# Side-chain replacements in a minibinder against tick Lipocalin-5 1

Target, Lipocalin-5 1 from Ixodidae: MFSKFPFAVAITDSDNDTIFECVTAKRAWFNMDTKRGEYIWLLRGHDGKPQKTIAFYVAEGKSPDTFLYMEGSEDAQPEIGTFYYTDYENCGVIDMPYHGGQCALWASEAGKDSLPQRCLEEFSKHCGVGTPKYSKDICSDEEIMYW

Starting minibinder, 94 residues: GSSSSESKEESRERLNALFSELFEVIQRFKEGEANANEGVNPKGFVSPEEVREAIKKGEEEYKKIEGDDPESKFDKKMLKVFMRTLRKILKKMQ

A model of the two together, with the target as the first chain:
């Protein structure tokens, strides 16, 4: 999965309490031989303006549908994320226990503009009712794609 | 492996296996702790001896990593965090 998604934006998630939306993730590096990499998340407020960046270190998990990750902070602890679904092109449904748990639908550059119905169906199946985190009115392409 | 190309891949595979092992010890402790709080304790117990052995394995692998490349730094950081977490768990068990 990580080799196919250099960019992702959170479309919807199961967390009603977050103050962030238009959250984007960019792959800073990924090594296919070692299966290790780093993603940078940019968290934005409800007005779409940048608030915070977070580095995530990722490694392969025990099984193909899991990954080990760690925030790049001094108090971070390793955790396991789960890929519930991906079509390796448009979207992934990912469950991470980060900040008390987040089950989210992430979309690639292509997927964010033309999201397959299967992506939404798999999100609902695994995550239940979601809270929208992406809209073109707030999440302009220039800001989420080119940071 | 008998070829000259195997040692870096072998080291990576050993570290990946160790990461999974250390994570499983941590998860079993957390599951046991949660089950005890809820009055359910069917499985997932970890002994202090297992935690000490995990810390020892982490320390031994940490000493072997000498590079300054990004992946060596990643592996050192991951092991350091695992060992810190395991030491906290051991302290709770005492």
């Amino acid at each position: 999965m990580f080799s196919k998604f250099p960019f992702a934006v959170a479309i919807t998630d199961s967390d009603n309490d977050t103050i962030f939306e238009c959250v984007t993730a960019k792959r800073a590096w990924f090594n296919m031989d070692t299966k290790r990499g780093e993603y940078i998340w940019l968290l934005r407020g409800h007005d779409g303006k940048p608030q915070k960046t977070i580095a995530f270190y990722v490694a392969e998990g025990k099984s193909p549908d899991t990954f080990l990750y760690m925030e790049g902070s001094e108090d971070a602890q390793p955790e396991i994320g789960t890929f519930y679904y991906t079509d390796y092109e448009n979207c992934g449904v990912i469950d991470m226990p980060y900040h008390g748990g987040q089950c989210a639908l992430w979309a690639s550059e292509a997927g964010k503009d033309s999201l397959p119905q299967r992506c939404l169906e798999e999100f609902s199946k695994h995550c239940g009712v979601g809270t929208p985190k992406y809209s073109k009115d707030i999440c302009s392409d220039e800001e989420i794609m080119y940071w | 492996g008998s070829s000259s190309s195997e040692s870096k891949e072998e080291s990576r595979e050993r570290l990946n296996a160790l990461f999974s092992e250390l994570f499983e010890v941590i998860q079993r402790f957390k599951e046991g702790e949660a089950n005890a709080n809820e009055g359910v304790n069917p499985k997932g117990f970890v002994s202090p001896e297992e935690v000490r052995e995990a810390i020892k394995k982490g320390e031994e692998e940490y000493k072997k990593i000498e590079g300054d490349d990004p992946e060596s730094k990643f592996d050192k950081k991951m092991l350091k965090v695992f060992m810190r977490t395991l030491r906290k768990i051991l302290k709770k068990m005492q």

The site on the target covered the strand residues W29, N31, R36, G37, Y57, V58, A59, E60, L68, M70, E71, E79 and I80, along with the loop residues D33, T34, G61, K62 and G72 through P78.

All structures and outcomes here came from computation, and none was measured in an experiment. Each variant was built on and compared with the best design up to that point, which I call the template. The first template was the starting design, which could not be placed reliably on the target.

## 1. E13K

With E13K introduced into the binder, binding was predicted to improve. The complex now had a defined pose, in which K13, on helix 1, just grazed the target's D33 and T34. So light a contact explains little, but removing a negative charge near D33 may have relieved some repulsion. This variant became the template.

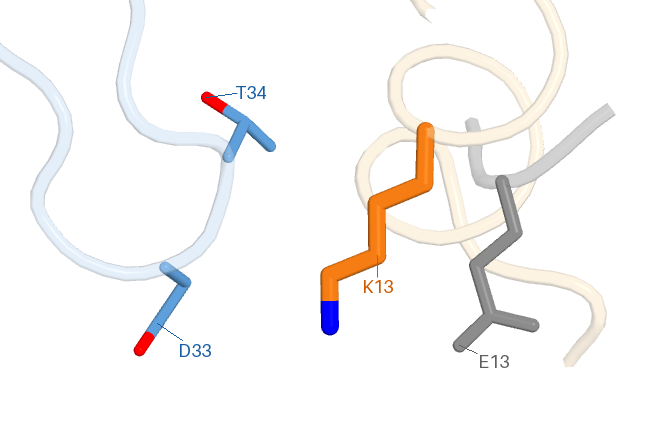
E13K beside target D33 and T34, with the old side chain in gray, the new one in orange and target residues in blue. Each close-up shows one of several predicted models, with close polar atoms joined by dashes; the text follows the consensus of the predictions, so the two can differ.

## 2. K77F

Carrying K77F, the binder was expected to attach more firmly. K77, on helix 3, had rested against the target's Y57 and G72. The phenylalanine kept both contacts and added target M70, E71 and A76, while the binder's V81 also came to lie against A76. An aromatic ring probably suited this largely nonpolar patch better than a flexible, charged chain. K77F joined E13K in the template.

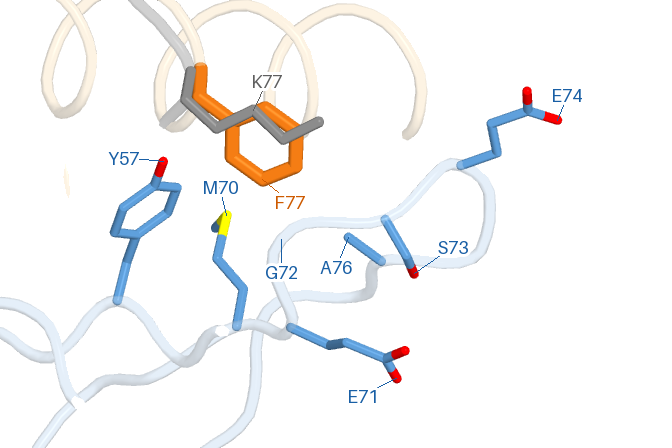
K77F with target Y57, M70, E71, G72 and A76.

## 3. R12N/F23A

I'd call R12N/F23A a heavy loser for predicted binding. On helix 1, R12 had lain against the target's T34 and R36, with a backbone hydrogen bond to R36 despite their like charges. N12 kept only T34. F23 had covered target L68, P78, E79 and I80, whereas alanine scarcely reached L68.

Helix 3 loosened too: binder E71, F77 and M78 lost their packing against target R36, E71 and L68, respectively. Removing the ring probably left a hydrophobic gap, but the two replacements were not tested apart.

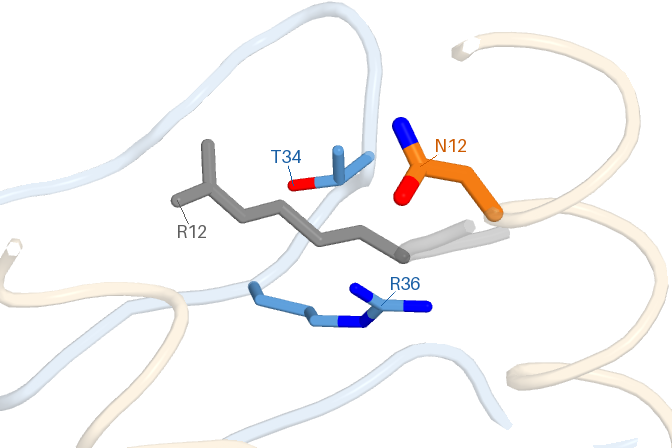
R12N next to target T34 and R36.

## 4. S20G/I26K

The computed binding outlook for S20G/I26K was strongly negative. The binder's S20 had only brushed target K62, and I26 had only brushed target P78, yet the variant had no reliable pose. Those small contacts do not explain such a loss. Glycine may have destabilized helix 1, or lysine may have fitted poorly where a hydrophobic side chain had been.

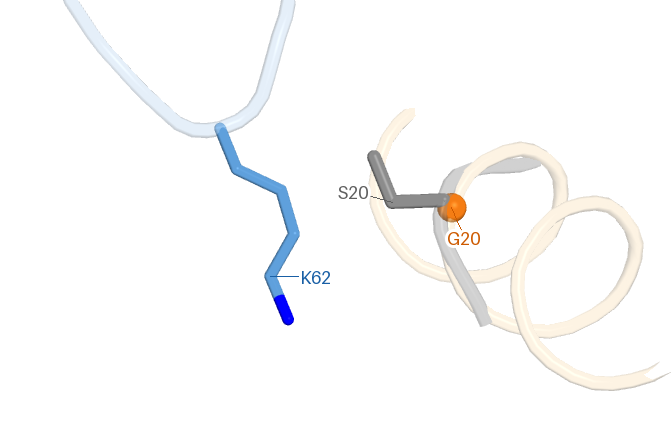
S20G near target K62, with the variant laid onto the earlier design's pose.

## 5. E71D

E71D gave a binder predicted to bind far more weakly than the template. The binder's E71, on helix 3, had packed against target W29, N31 and R36, hydrogen bonding to N31 and forming a salt bridge with R36. Aspartate kept only the hydrogen bond. Binder P70, F77 and F82 also lost contact with target W29, E71 and M70, respectively.

The charge was unchanged and the side chain was just one methylene shorter, so reach appeared to matter here.

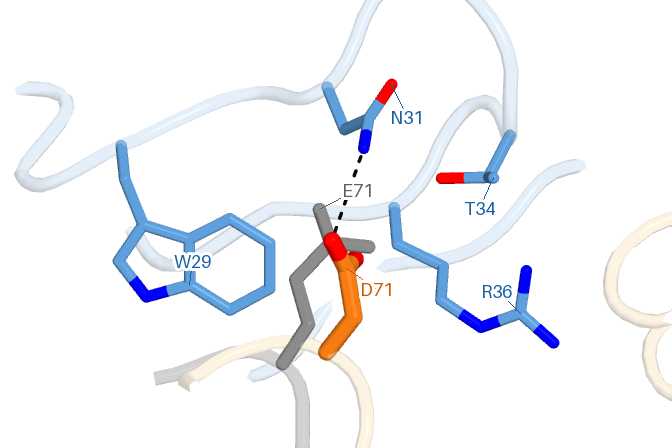
E71D among target W29, N31, T34 and R36.

## 6. F82Y

When F82Y was introduced, modelled binding weakened sharply. F82, on helix 3, had sat against the target's L68, M70 and P78. Tyrosine held on to M70 and P78 but lost L68, as did the binder's M78. The added hydroxyl was probably hard to accommodate, since burying a polar group without a hydrogen-bond partner is costly.

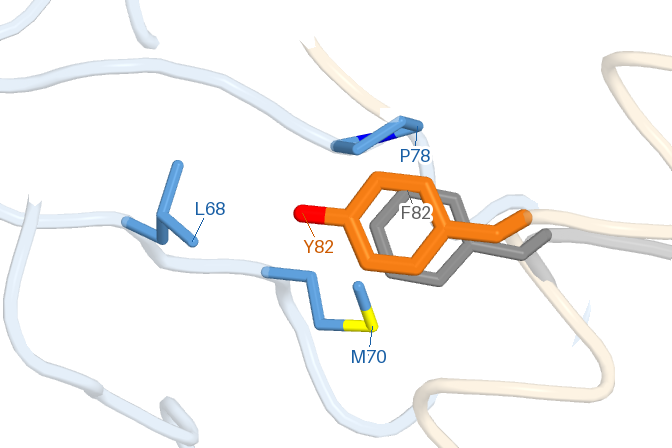
F82Y with target L68, M70 and P78.

## 7. E24Y/E71G

Carrying E24Y/E71G, the binder was expected to attach much less firmly. The template's E24, on helix 1, had lain against target K62 and formed a salt bridge with it, while its E71 had bridged to target R36. Neither tyrosine nor glycine could supply that charge, and the model no longer settled on a pose. Given variant 5, losing the side chain at 71 may have been enough, so the effect of Y24 remained unknown.

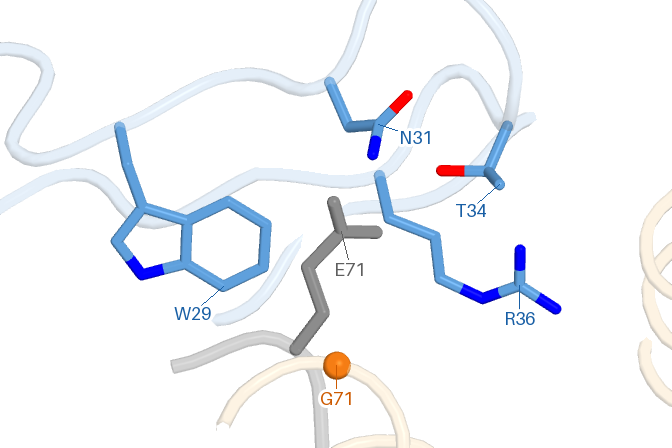
E71G with target W29, N31, T34 and R36.

## 8. K13N

I'd call K13N a loser for predicted binding, though by less than the preceding variants. In this template the binder's K13 packed against target T34, while asparagine made only glancing contact with D33 and T34. Lysine had now outperformed both an acidic and a neutral residue, which suggested that its length, its positive charge near D33, or both were useful.

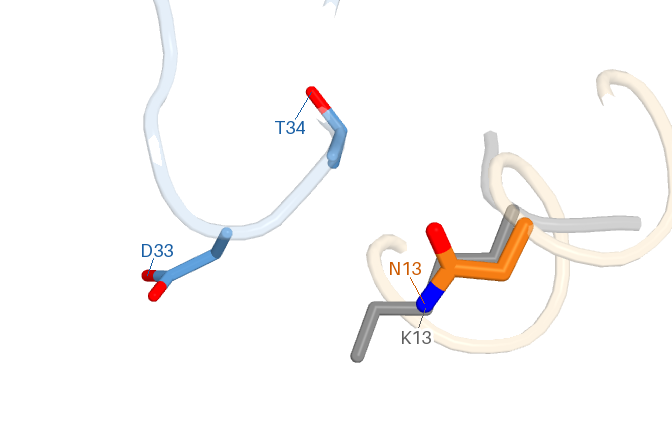
K13N beside target D33 and T34.

## 9. P70L/R84Y

For P70L/R84Y, the predicted binding outlook was very poor. These residues lay toward opposite ends of the contact face of helix 3. P70 had rested on the target's W29, and R84 had hydrogen bonded to the backbone of target E74 and A76. The variant could not be placed with confidence.

Proline often stacks well on tryptophan, and arginine can donate hydrogen bonds to several carbonyls in a way tyrosine cannot. Either loss could have been responsible.

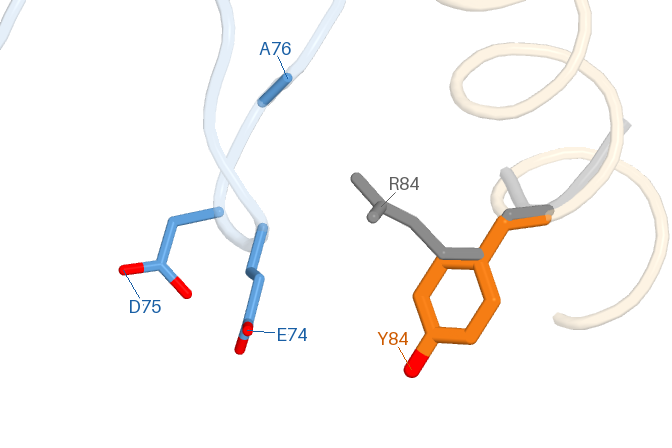
R84Y near target E74, D75 and A76, with the variant laid onto the earlier design's pose.

## 10. D75M

The D75M binder was computed to bind much more weakly than the template. The binder's D75, on helix 3, had formed a second salt bridge to target R36. Methionine still touched R36 but could not pair with its charge. Binder E71, F74 and F77 lost packing against target R36, V58 and E71, respectively, and a new hydrogen bond from binder N16 to target E60 did not compensate. R36 seemed to favor having both acidic partners.

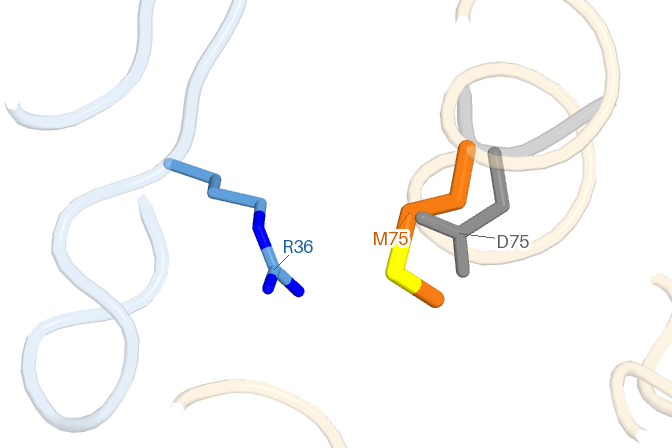
D75M next to target R36.

## 11. E9F/E71K

With E9F/E71K in the binder, predicted binding fell steeply. No dependable pose remained. E9, on helix 1, had sat against the like-charged target D33, so removing its charge looked harmless on chemical grounds, although a bulky ring might not have fitted. Lysine at 71 put a positive charge where glutamate had paired with target R36. I suspect that reversal, in line with the other replacements at 71, but it was not isolated.

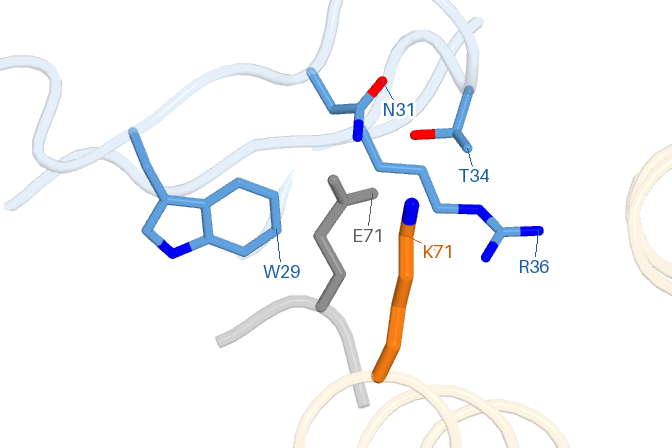
E71K among target W29, N31, T34 and R36.

## 12. V81D/F82I

Carrying V81D/F82I, the binder was predicted to hold the target far less firmly. On helix 3, V81 had packed against target M70 and A76, and F82 against L68, M70 and P78. The variant's position on the target became uncertain. Aspartate would have brought a charge into this greasy patch, and the smaller, branched isoleucine may not have filled the ring's space. Their separate effects could not be determined.

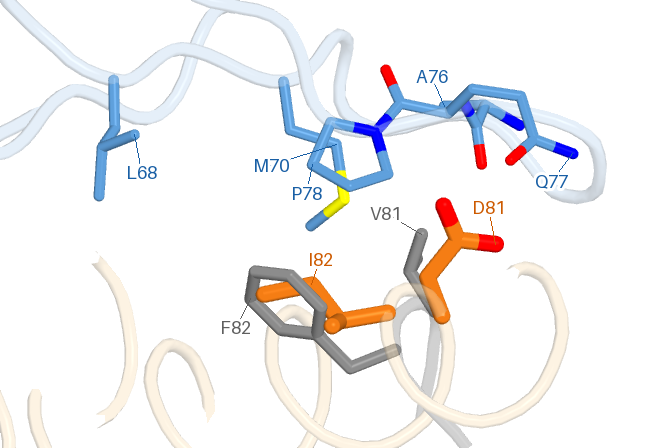
V81D/F82I with target L68, M70, A76, Q77 and P78.

## 13. S20L/E24D

I'd call S20L/E24D a big winner for predicted binding. Where S20 had hardly reached the target's K62, leucine packed against both G61 and K62. One turn along helix 1, D24 gave up the packing that glutamate had made with K62 but kept the salt bridge.

Leucine plausibly covered the loop and the aliphatic part of the lysine while aspartate met its charged tip, though neither replacement can be credited alone. Both were carried into the template.

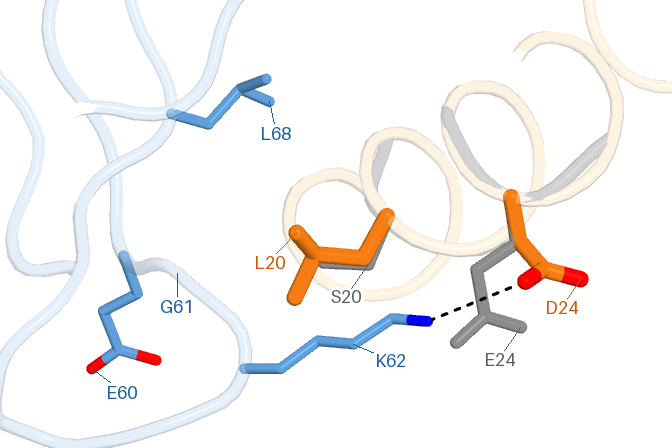
S20L/E24D with target E60, G61, K62 and L68.

## 14. T85Q

The modelled binding outlook for T85Q was about neutral. The binder's T85, on helix 3, had skimmed target P78. Glutamine extended to A76 and Q77 as well, but all of these contacts stayed faint, as might be expected at the rim of an interface. The template kept T85.

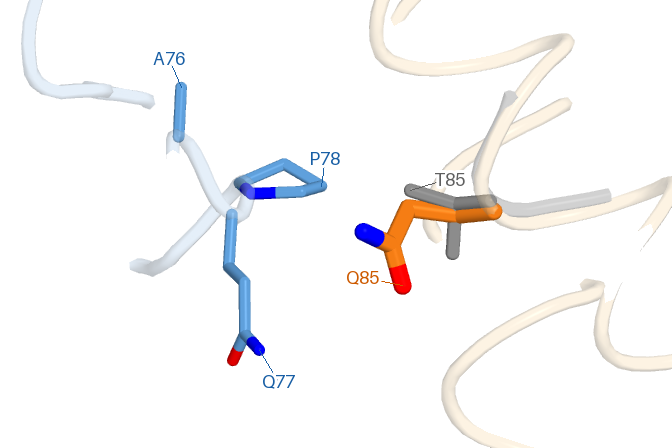
T85Q near target A76, Q77 and P78.

## 15. E9L/Q27L

The E9L/Q27L binder was predicted to bind about as strongly as the template. L9 still lay against target D33, now without the like-charge pairing, and binder position 27 made no consistent target contact as either glutamine or leucine. Unless the two effects cancelled, the repulsion at E9 had cost little. Neither replacement was kept.

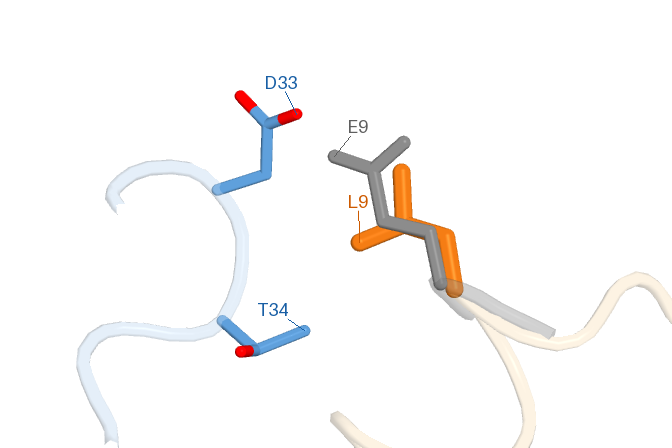
E9L beside target D33 and T34.

## What the target wants from a binder

The best design was variant 13, carrying E13K/S20L/E24D/K77F. It had a confidently modelled interface and was predicted to bind far better than the start.

Final sequence: GSSSSESKEESRKRLNALFLELFDVIQRFKEGEANANEGVNPKGFVSPEEVREAIKKGEEEYKKIEGDDPESKFDKFMLKVFMRTLRKILKKMQ

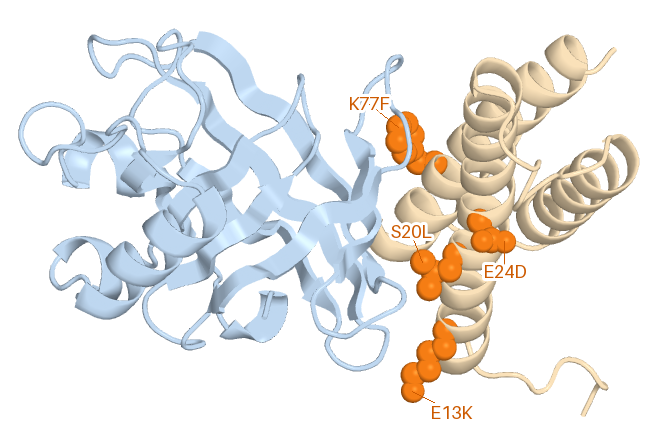
The whole final complex, with the target in pale blue, the binder in pale orange and the side chains that differ from the start as orange spheres.

The predictions favored a hydrophobic core built from helices 1 and 3. Binder F19, F23, M78 and F82 gathered around target L68, while F77 and V81 covered target M70 and A76. Binder P70 and F74 lay on target W29, with F74 also reaching R36, Y57 and V58. Phenylalanine beat lysine at 77 and tyrosine at 82. Evidence for F23 and V81 came only from paired replacements, and F19, F74 and M78 were never varied.

Around that core, the models favored a full-length glutamate at binder position 71 and an acidic residue at 75, both paired with target R36. On helix 1, they preferred lysine at 13, near the target's D33 and T34, and leucine at 20 together with aspartate at 24 against the target's K62 loop. Binder R12 and N16 added hydrogen bonds around target T34 and R36, and R84 held the backbone of target E74 and A76.

The predictions argued against shortening or removing the acids facing R36, putting polar groups into the hydrophobic patch, or shrinking its aromatic rings. Binder positions 9, 27 and 85 tolerated the replacements in the last two variants but offered no predicted gain.